The surface covered by the nanobody was a largely helical face of a phage tail assembly protein from Serratia, where exposed hydrophobic side chains lay among many charged ones, most of them acidic. Every structure and outcome described here came from computational prediction, and none was measured in the laboratory.

Target sequence: MSYPANTKEIKFYSPLTLENGSQLTSVLMREPLVRDRIEFSRMKGNDLENEVAMIANLCNMNVADVERLTSADFSQLEDMFNDFLLPPDKREKSTSSEG

Starting nanobody sequence: QVQLQESGGGLVQAGGSLRLTCALSERAARRGAYGWFRQPPGKEREFVASLWVFLGSTHYTDSVKGRFTISRDNAENTLYLQMNSLKTEDTAVYYCAASKSFKALPPEEYDYWGQGTQVTVSS

In silico complex, binder last:
């Protein structure tokens, strides 16, 4: 399986059961762009709500589904997001990592 | 491991300058927000400065505005606090801290902390 350039996969520790009964075991996060930074700066919610909304958008997930992730799985999404903010040569290779 | 280690503290005369350095482990360098805090003698730890990576912004407590500058060097995995025009009131143990979140200000929003470095400003 190949992924588009500028995306990375996150595998959940605890797969999420969606409203249709299917299981979401992993997601692809796209690399944040300057337009995403602009959108984030304009959001009106509190800081955590805005972070959840931005991560949901980058992962093509519903906000309600992100809110149902375990803290450990949400932390994995935060890790990937922050990794994308580094210069490409400083990023983790395309394997899941903790921390 | 996520590890932070401060250095650069010491004794300085009022009006002087110091630059604090926070060495960030590889994992600490992958955080979304960084902060400097201080604990004056006999007082609780208080916010000094923060840097929010995604927004590219910095924030300061009023008493240090214009005198202190937080910055980061991604190539060297190092966070700095440049402290100019030091006052005796700046005497404290200084701590660096990191958070996975996009924004962080109060201490409870930071997940990882250094051990602290003493800054003493004499008159």
């Amino acid at each position: 399986m190949s992924y588009p350039a500028n995306t990375k996969e996150i595998k959940f520790y605890s797969p999420l059961t969606l409203e249709n009964g299917s299981q979401l075991t992993s997601v692809l996060m796209r690399e944040p762009l300057v337009r995403d930074r602009i959108e984030f700066s304009r959001m009106k919610g509190n800081d955590l709500e805005n972070e959840v909304a931005m991560i949901a958008n980058l992962c093509n997930m519903n906000v309600a589904d992100v809110e149902r992730l375990t803290s450990a799985d949400f932390s994995q999404l935060e890790d990937m997001f922050n990794d994308f903010l580094l210069p490409p040569d400083k990023r983790e290779k395309s394997t899941s990592s903790e921390g | 491991q996520v590890q932070l280690q401060e250095s650069g503290g010491g004794l300085v005369q009022a009006g002087g300058s110091l630059r604090l350095t926070c060495a960030l482990s590889e994992r600490a360098a992958r955080r979304g927000a960084y902060g400097w805090f201080r604990q004056p003698p006999g007082k609780e730890r208080e916010f000094v400065a923060s840097l929010w990576v995604f927004l590219g912004s910095t924030h300061y407590t009023d008493s240090v505005k214009g005198r202190f500058t937080i910055s980061r060097d991604n190539a060297e995995n190092t966070l700095y606090l440049q402290m100019n025009s030091l006052k005796t009131e700046d005497t404290a143990v200084y701590y660096c801290a990191a958070s996975k979140s996009f924004k962080a200000l109060p201490p409870e929003e930071y997940d990882y902390w250094g051990q602290g470095t003493q800054v003493t400003v004499s008159s």

Residues were numbered sequentially along each chain, without an antibody numbering scheme. Each mutant was made from, and compared with, the working design, meaning the best one up to that point.

Changing phenylalanine 54 to threonine in CDR2 and phenylalanine 102 to lysine in CDR3 caused a large predicted loss in complex formation. Phe54 had rested against the target's Asp36, Arg37, Phe40, Phe81 and Leu85, and Phe102 against its Phe40, Glu51, Met54, Ile55 and Phe81. The mutant could not be placed reliably. A small polar residue and a charged one were probably poor covers for this hydrophobic patch.

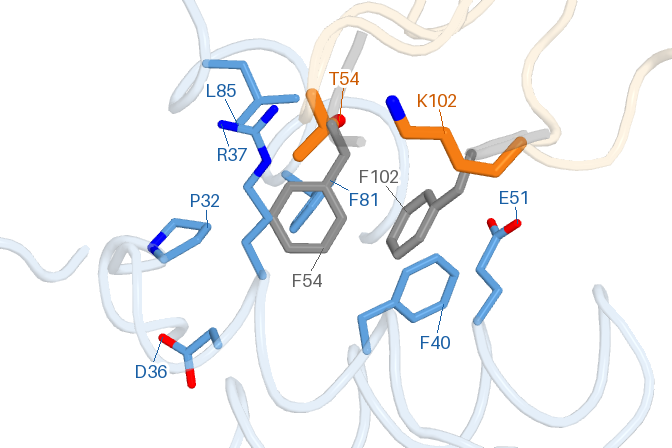
Phenylalanine 54 to threonine and phenylalanine 102 to lysine, overlaid on the earlier pose, with old side chains gray, new ones orange and target residues, including Arg37, Phe40 and Phe81, blue. Each close-up shows one of several predicted models, with close polar atoms joined by dashes; the text counts only contacts that most of the models share.

Predicted affinity after arginine 31 to serine and glycine 32 to tryptophan, both in CDR1, was greatly reduced, and no dependable complex emerged. Arg31 had formed a salt bridge with target Asp79, while Gly32 had only grazed target Asn82. Serine could not retain that bridge, and tryptophan may have needed more room than the glycine site offered.

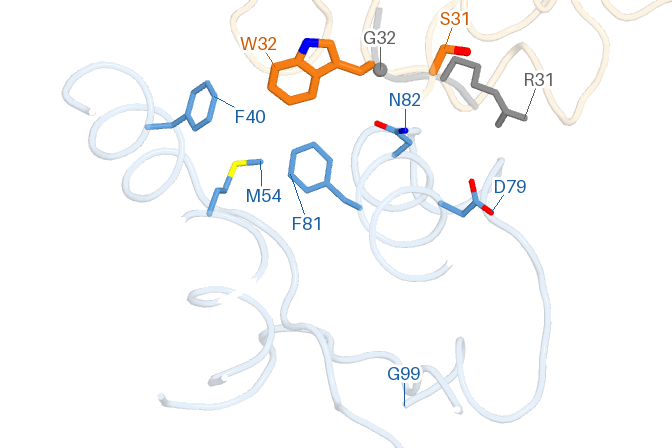
Arginine 31 to serine and glycine 32 to tryptophan, with target Asp79, Phe81 and Asn82.

With arginine 31 to leucine and phenylalanine 54 to proline, modelled binding dropped steeply. The binding mode became uncertain. Besides removing the charge that paired with target Asp79, the substitutions replaced an aromatic ring with proline, which constrains the backbone and might have disturbed the hydrogen bond from the main chain at position 54 to target Arg37.

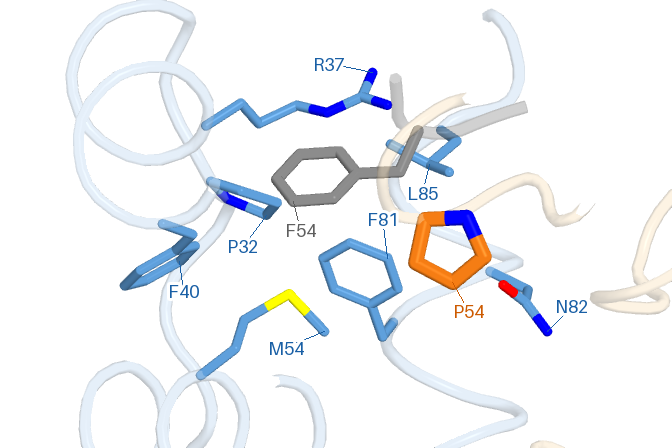
Phenylalanine 54 to proline, with target Arg37, Phe40, Phe81 and Leu85.

The computed consequence of arginine 31 to threonine with phenylalanine 54 to methionine was a loss. Thr31 merely brushed target Asn82 and made no bridge to Asp79. The binder's new methionine kept the backbone hydrogen bond and lay against the target's Arg37, Phe40, Met54 and Phe81, but no longer against Asp36 or Leu85. A flexible hydrophobic chain thus appeared to replace the ring only in part.

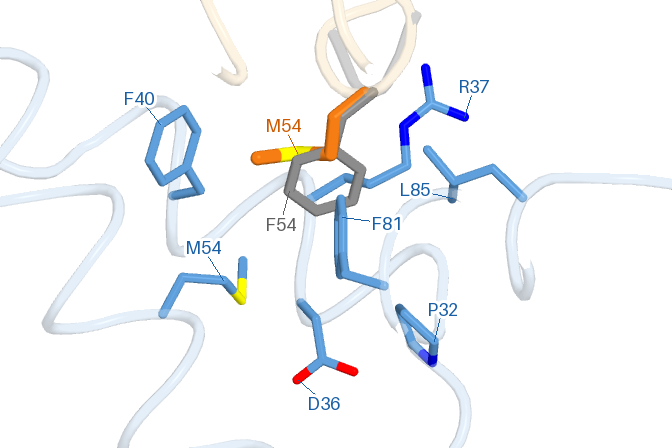
Phenylalanine 54 to methionine, with target Asp36, Arg37, Phe40, Phe81 and Leu85.

Affinity was predicted to be much lower after arginine 27 to tyrosine in CDR1 and phenylalanine 54 to tyrosine, a pair that left the complex poorly defined. Arg27 had made no persistent contact with the target. The hydroxyl added at position 54 may have fitted badly among the target's hydrophobic side chains, although an indirect effect from position 27 could not be excluded.

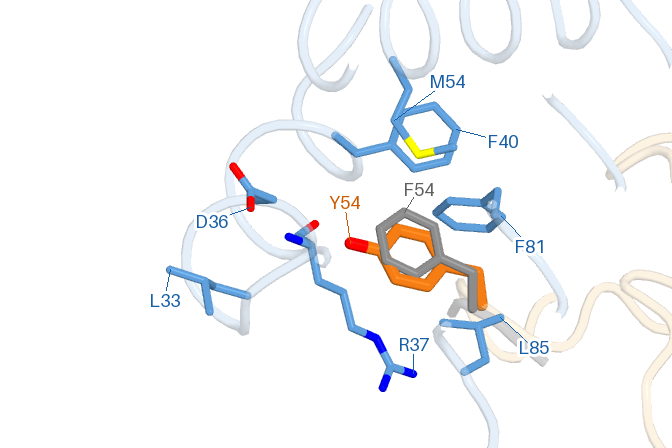
Phenylalanine 54 to tyrosine, with target Leu33, Asp36, Phe81 and Leu85.

When arginine 27 to lysine and glycine 32 to leucine were tried, binding fell sharply in the model, with no trustworthy placement. Neither original residue had engaged the target appreciably, so lost contacts did not explain the result. Because lysine conserved the charge, crowding by leucine near target Asn82 seemed the likelier cause.

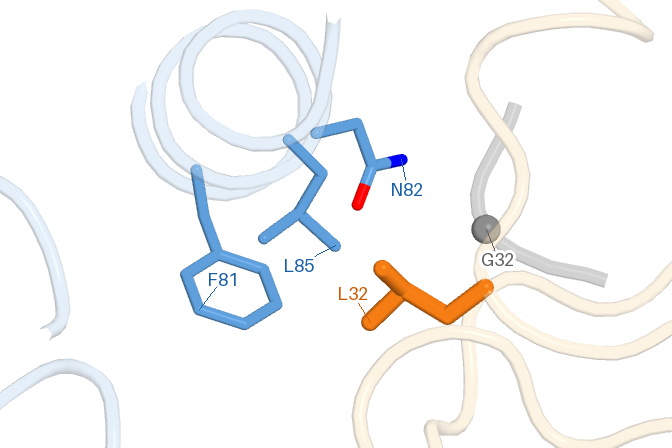
Glycine 32 to leucine, with target Phe81, Asn82 and Leu85.

Arginine 30 to valine in CDR1 with serine 101 to tyrosine in CDR3 brought a large predicted loss and an unresolved binding mode. Arg30 had formed salt bridges with the target's Asp83 and Glu92, lain against Leu86 and hydrogen-bonded to the backbone of Lys90. Valine lacked the reach and charge for that role. Ser101 had only skimmed target Glu51 and Glu78, where a bulky ring may also have been awkward.

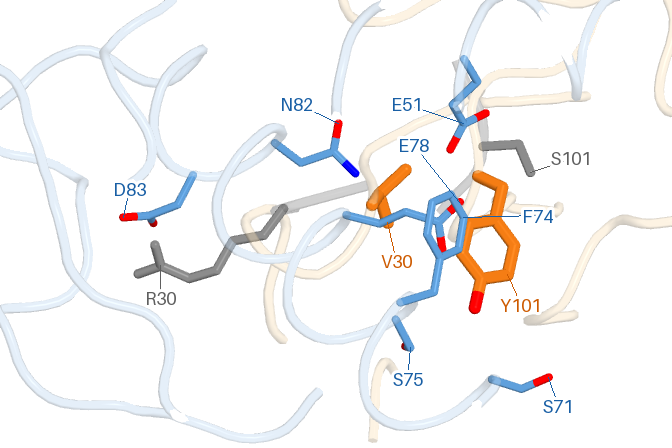
Arginine 30 to valine and serine 101 to tyrosine, overlaid on the earlier pose, with target Glu51, Glu78 and Asp83.

Predicted affinity after arginine 31 to lysine and leucine 55 to alanine in CDR2 was essentially unchanged. Lys31 preserved the bridge to target Asp79, although the binder's Lys100 lost its own. Ala55 gave up leucine's contacts with target Phe40 and Ser41 but made a backbone hydrogen bond to Arg37. These small changes may have offset one another, and the starting sequence remained the working design.

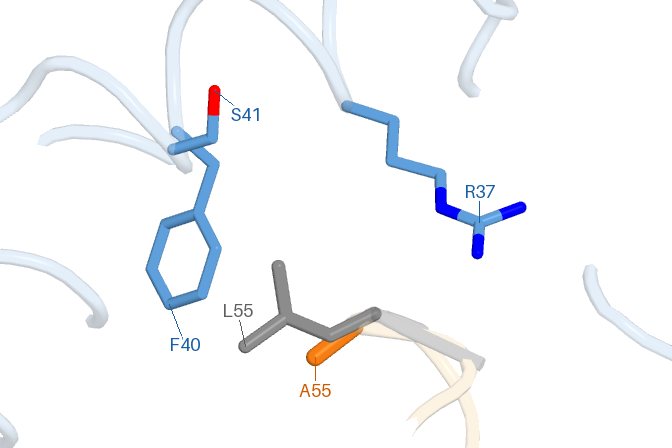
Leucine 55 to alanine, with target Arg37, Phe40 and Ser41.

On changing arginine 30 to lysine and lysine 103 to histidine in CDR3, modelled binding dropped markedly, and no convincing complex was obtained. Lys103 had lain along target Phe40 and paired with Asp47, a role ill suited to the shorter, mostly neutral histidine. Lysine at position 30 kept the charge but lacked arginine's broad hydrogen-bonding group, so either substitution could have contributed.

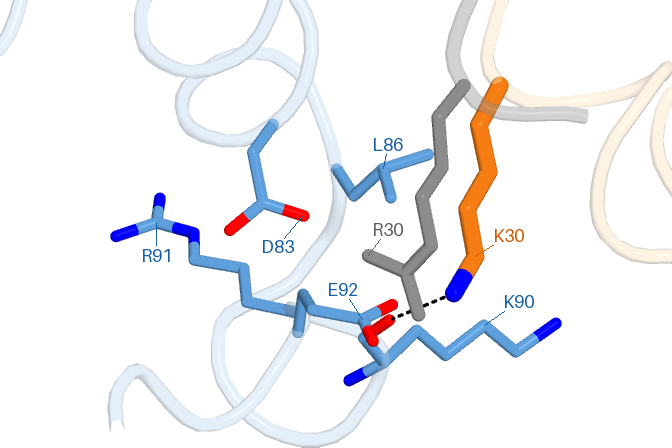
Arginine 30 to lysine, with target Asp83, Leu86, Lys90 and Glu92.

For arginine 27 to glutamate with serine 101 to aspartate, the computed effect on complex formation was a large loss. The nanobody had no settled position on the target. Both substitutions introduced negative charge, one of them next to target Glu51 and Glu78, which suggested repulsion from the acidic surface.

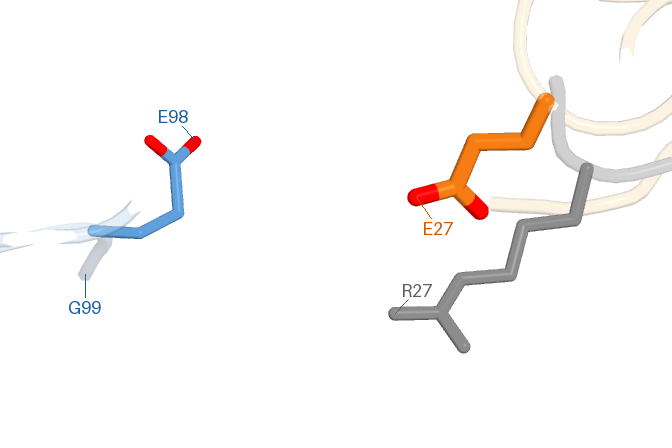
Arginine 27 to glutamate, with target Glu98 and Gly99.

After lysine 100 to arginine and phenylalanine 102 to isoleucine, both in CDR3, predicted affinity improved. Arg100 kept the salt bridge to target Asp79 and the backbone hydrogen bond to Asn82. It lost lysine's hydrogen bond to Ser75 but lay along Ser75, Glu78 and Asp79. Ile102 retained the contacts with the target's Phe40, Glu51, Met54 and Phe81, losing only Ile55, so an aromatic ring appeared unnecessary there. The gain could not be assigned to either substitution, and both entered the working design.

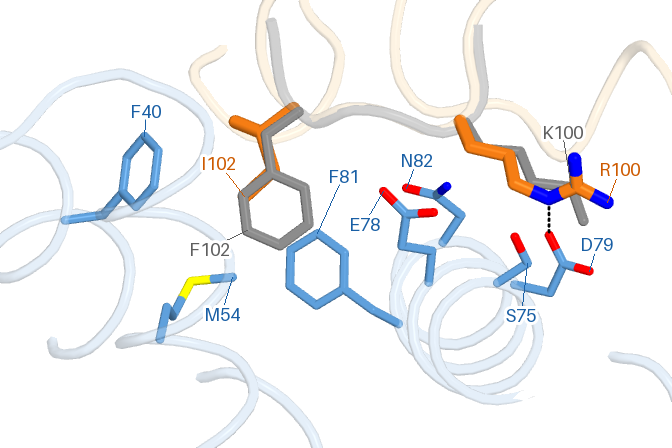
Lysine 100 to arginine and phenylalanine 102 to isoleucine, with target Phe40, Glu78, Asp79 and Phe81.

With arginine 27 to histidine and leucine 55 to isoleucine, binding declined according to the model. His27 lightly touched target Glu92, and the new isoleucine kept leucine's contact with Phe40 while showing a backbone hydrogen bond to Arg37. The contacts offered no clear explanation, though removing a positive charge near an acidic target may have mattered.

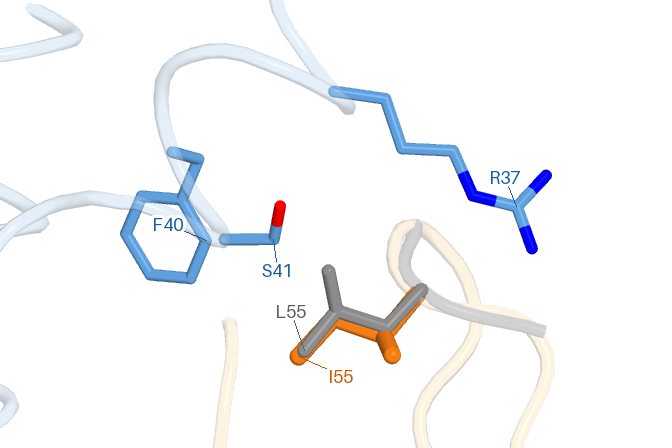
Leucine 55 to isoleucine, with target Arg37, Phe40 and Ser41.

Arginine 30 to asparagine together with glycine 32 to serine produced a large computed loss, with no credible arrangement of the complex. Asparagine was probably too short to span the target's Asp83, Leu86 and Lys90, and had no charge for the salt bridge. Whether even a serine was too large at position 32 could not be separated from this.

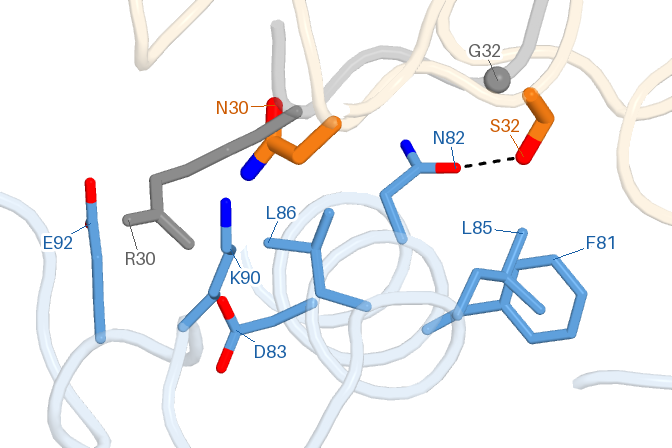
Arginine 30 to asparagine and glycine 32 to serine, with target Asn82, Asp83, Leu86 and Lys90.

Expected affinity following glycine 32 to isoleucine and phenylalanine 54 to tryptophan was far lower. The binding mode was indeterminate. Both substitutions added bulk, one beside target Asn82 and the other in the site lined by the target's Phe40, Met54, Phe81 and Leu85, and either may have prevented a close fit.

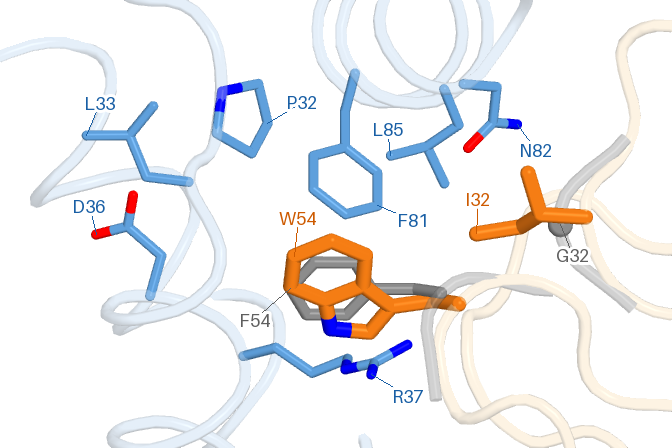
Glycine 32 to isoleucine and phenylalanine 54 to tryptophan, with target Arg37, Phe81, Asn82 and Leu85.

When arginine 30 to methionine and isoleucine 102 to arginine were tried, modelled binding fell steeply and the complex could not be defined. Methionine might still have lain against target Leu86 but could not pair with Asp83. Arg102, like the earlier lysine, presumably brought a charge into the hydrophobic site around target Phe40 and Phe81.

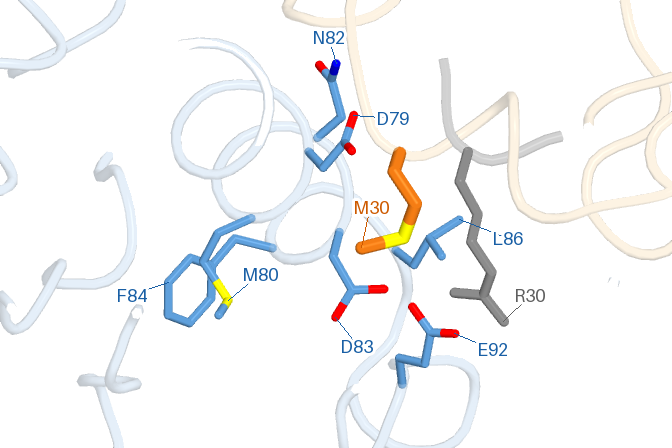
Arginine 30 to methionine, overlaid on the earlier pose, with target Asp83, Leu86 and Glu92.

The predicted consequence of arginine 31 to alanine with serine 101 to threonine was a gain. Ala31 gave up the bridge to target Asp79 and just grazed Asn82, while Thr101 stayed in marginal contact with Glu51 and Glu78. No new contact accounted for the improvement, but the bridge from position 31 was evidently dispensable in this background, perhaps because the binder's Arg100 also engaged Asp79. Both substitutions were carried forward.

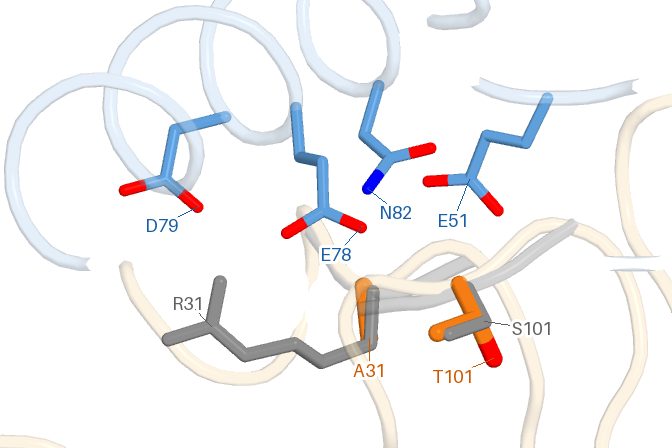
Arginine 31 to alanine and serine 101 to threonine, with target Glu51, Glu78, Asp79 and Asn82.

Computed affinity after glycine 56 to glutamate in CDR2 and threonine 101 to arginine was improved. Gly56 had scarcely reached target Arg37, whereas Glu56 lay against it and formed a salt bridge, although the binder's Leu55 lost a backbone hydrogen bond to the same residue. Arg101 only brushed the target's Leu48, Glu51 and Glu78, but its charge suited those glutamates. Either charge match could have helped, and this mutant became the working design.

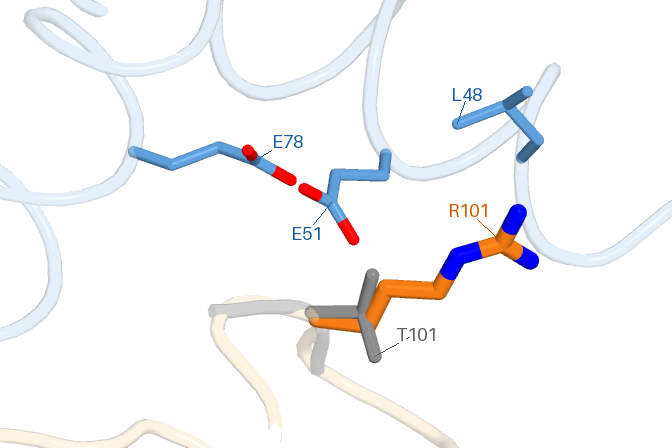
Threonine 101 to arginine, with target Leu48, Glu51 and Glu78.

With leucine 55 to tyrosine and arginine 101 to asparagine, binding dropped sharply in the model. Tyr55 contacted target Ser41 instead of Phe40, and Asn101 sat by Glu51 and Glu78 without a complementary charge. The binder's Phe54 also lost contact with target Asp36, and its Ile102 with Phe40, suggesting that the hydrophobic center of the interface had loosened.

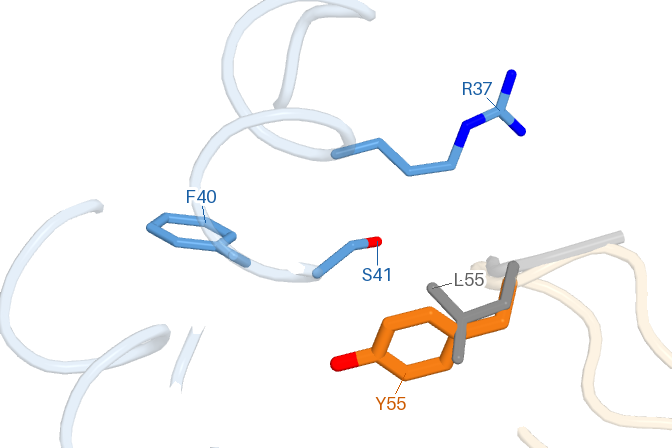
Leucine 55 to tyrosine, with target Arg37, Phe40 and Ser41.

Arginine 30 to lysine with arginine 100 to asparagine led to a predicted loss in complex formation. Lys30 still reached target Asp83 and Leu86, but not Glu92 or the backbone of Lys90. Asn100 kept the contact with Glu78 and the backbone hydrogen bond to Asn82, while losing Ser75 and the bridge to Asp79. Both sites appeared better served by arginine's length and hydrogen-bonding capacity.

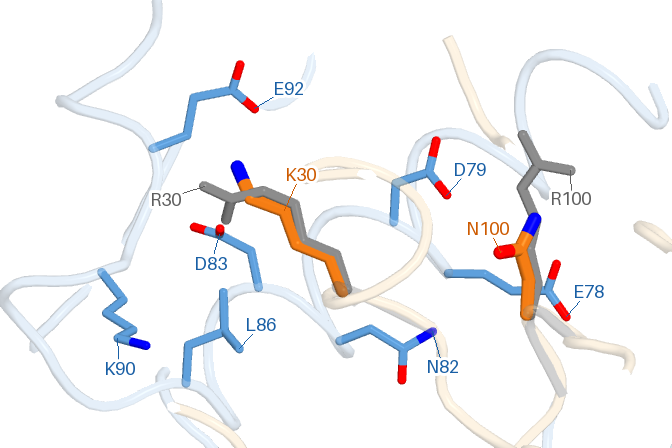
Arginine 30 to lysine and arginine 100 to asparagine, with target Asp79, Asp83, Leu86 and Lys90.

The best design overall carried Ala31, Glu56, Arg100, Arg101 and Ile102, and was predicted to bind far better than the starting nanobody. In its confidently modelled interface, the unchanged Arg27 also paired with target Asp79, and framework Asn74 made a backbone hydrogen bond to target Lys90.

Final nanobody sequence: QVQLQESGGGLVQAGGSLRLTCALSERAARAGAYGWFRQPPGKEREFVASLWVFLESTHYTDSVKGRFTISRDNAENTLYLQMNSLKTEDTAVYYCAASRRIKALPPEEYDYWGQGTQVTVSS

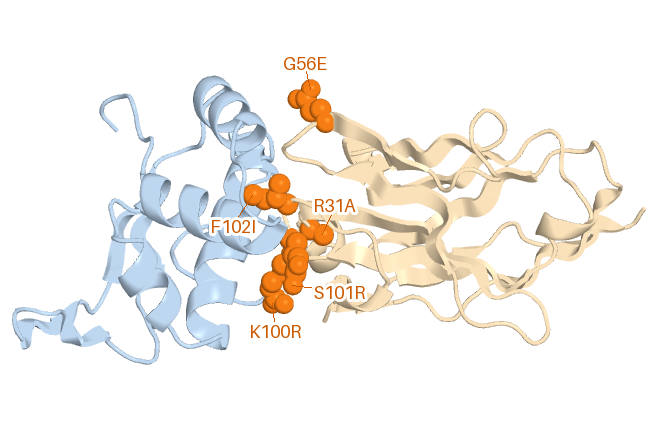
The whole final complex, with the target pale blue, the binder pale orange and side chains that differ from the start as orange spheres.

Taken together, the predictions favored a binder that covered the target's hydrophobic patch around Phe40, Met54, Phe81 and Leu85, using phenylalanine at position 54 and a nonpolar residue such as isoleucine at 102, supported by Val53 and Leu55. Around that center they favored matched charges: Arg30 for target Asp83 and the neighboring Leu86 and Lys90, Arg100 for Asp79, Lys103 for Asp47, and Glu56 for Arg37. Arginine was also preferred at 27 and 101, near acidic residues, while alanine sufficed at 31. Because substitutions were always tested in pairs, these individual preferences remained inferences. The predictions argued against replacing Arg30 or Phe54, adding any of the tested side chains at Gly32, placing tyrosine at 55 or a positive charge at 102, and introducing acidic residues opposite the target's acidic surface.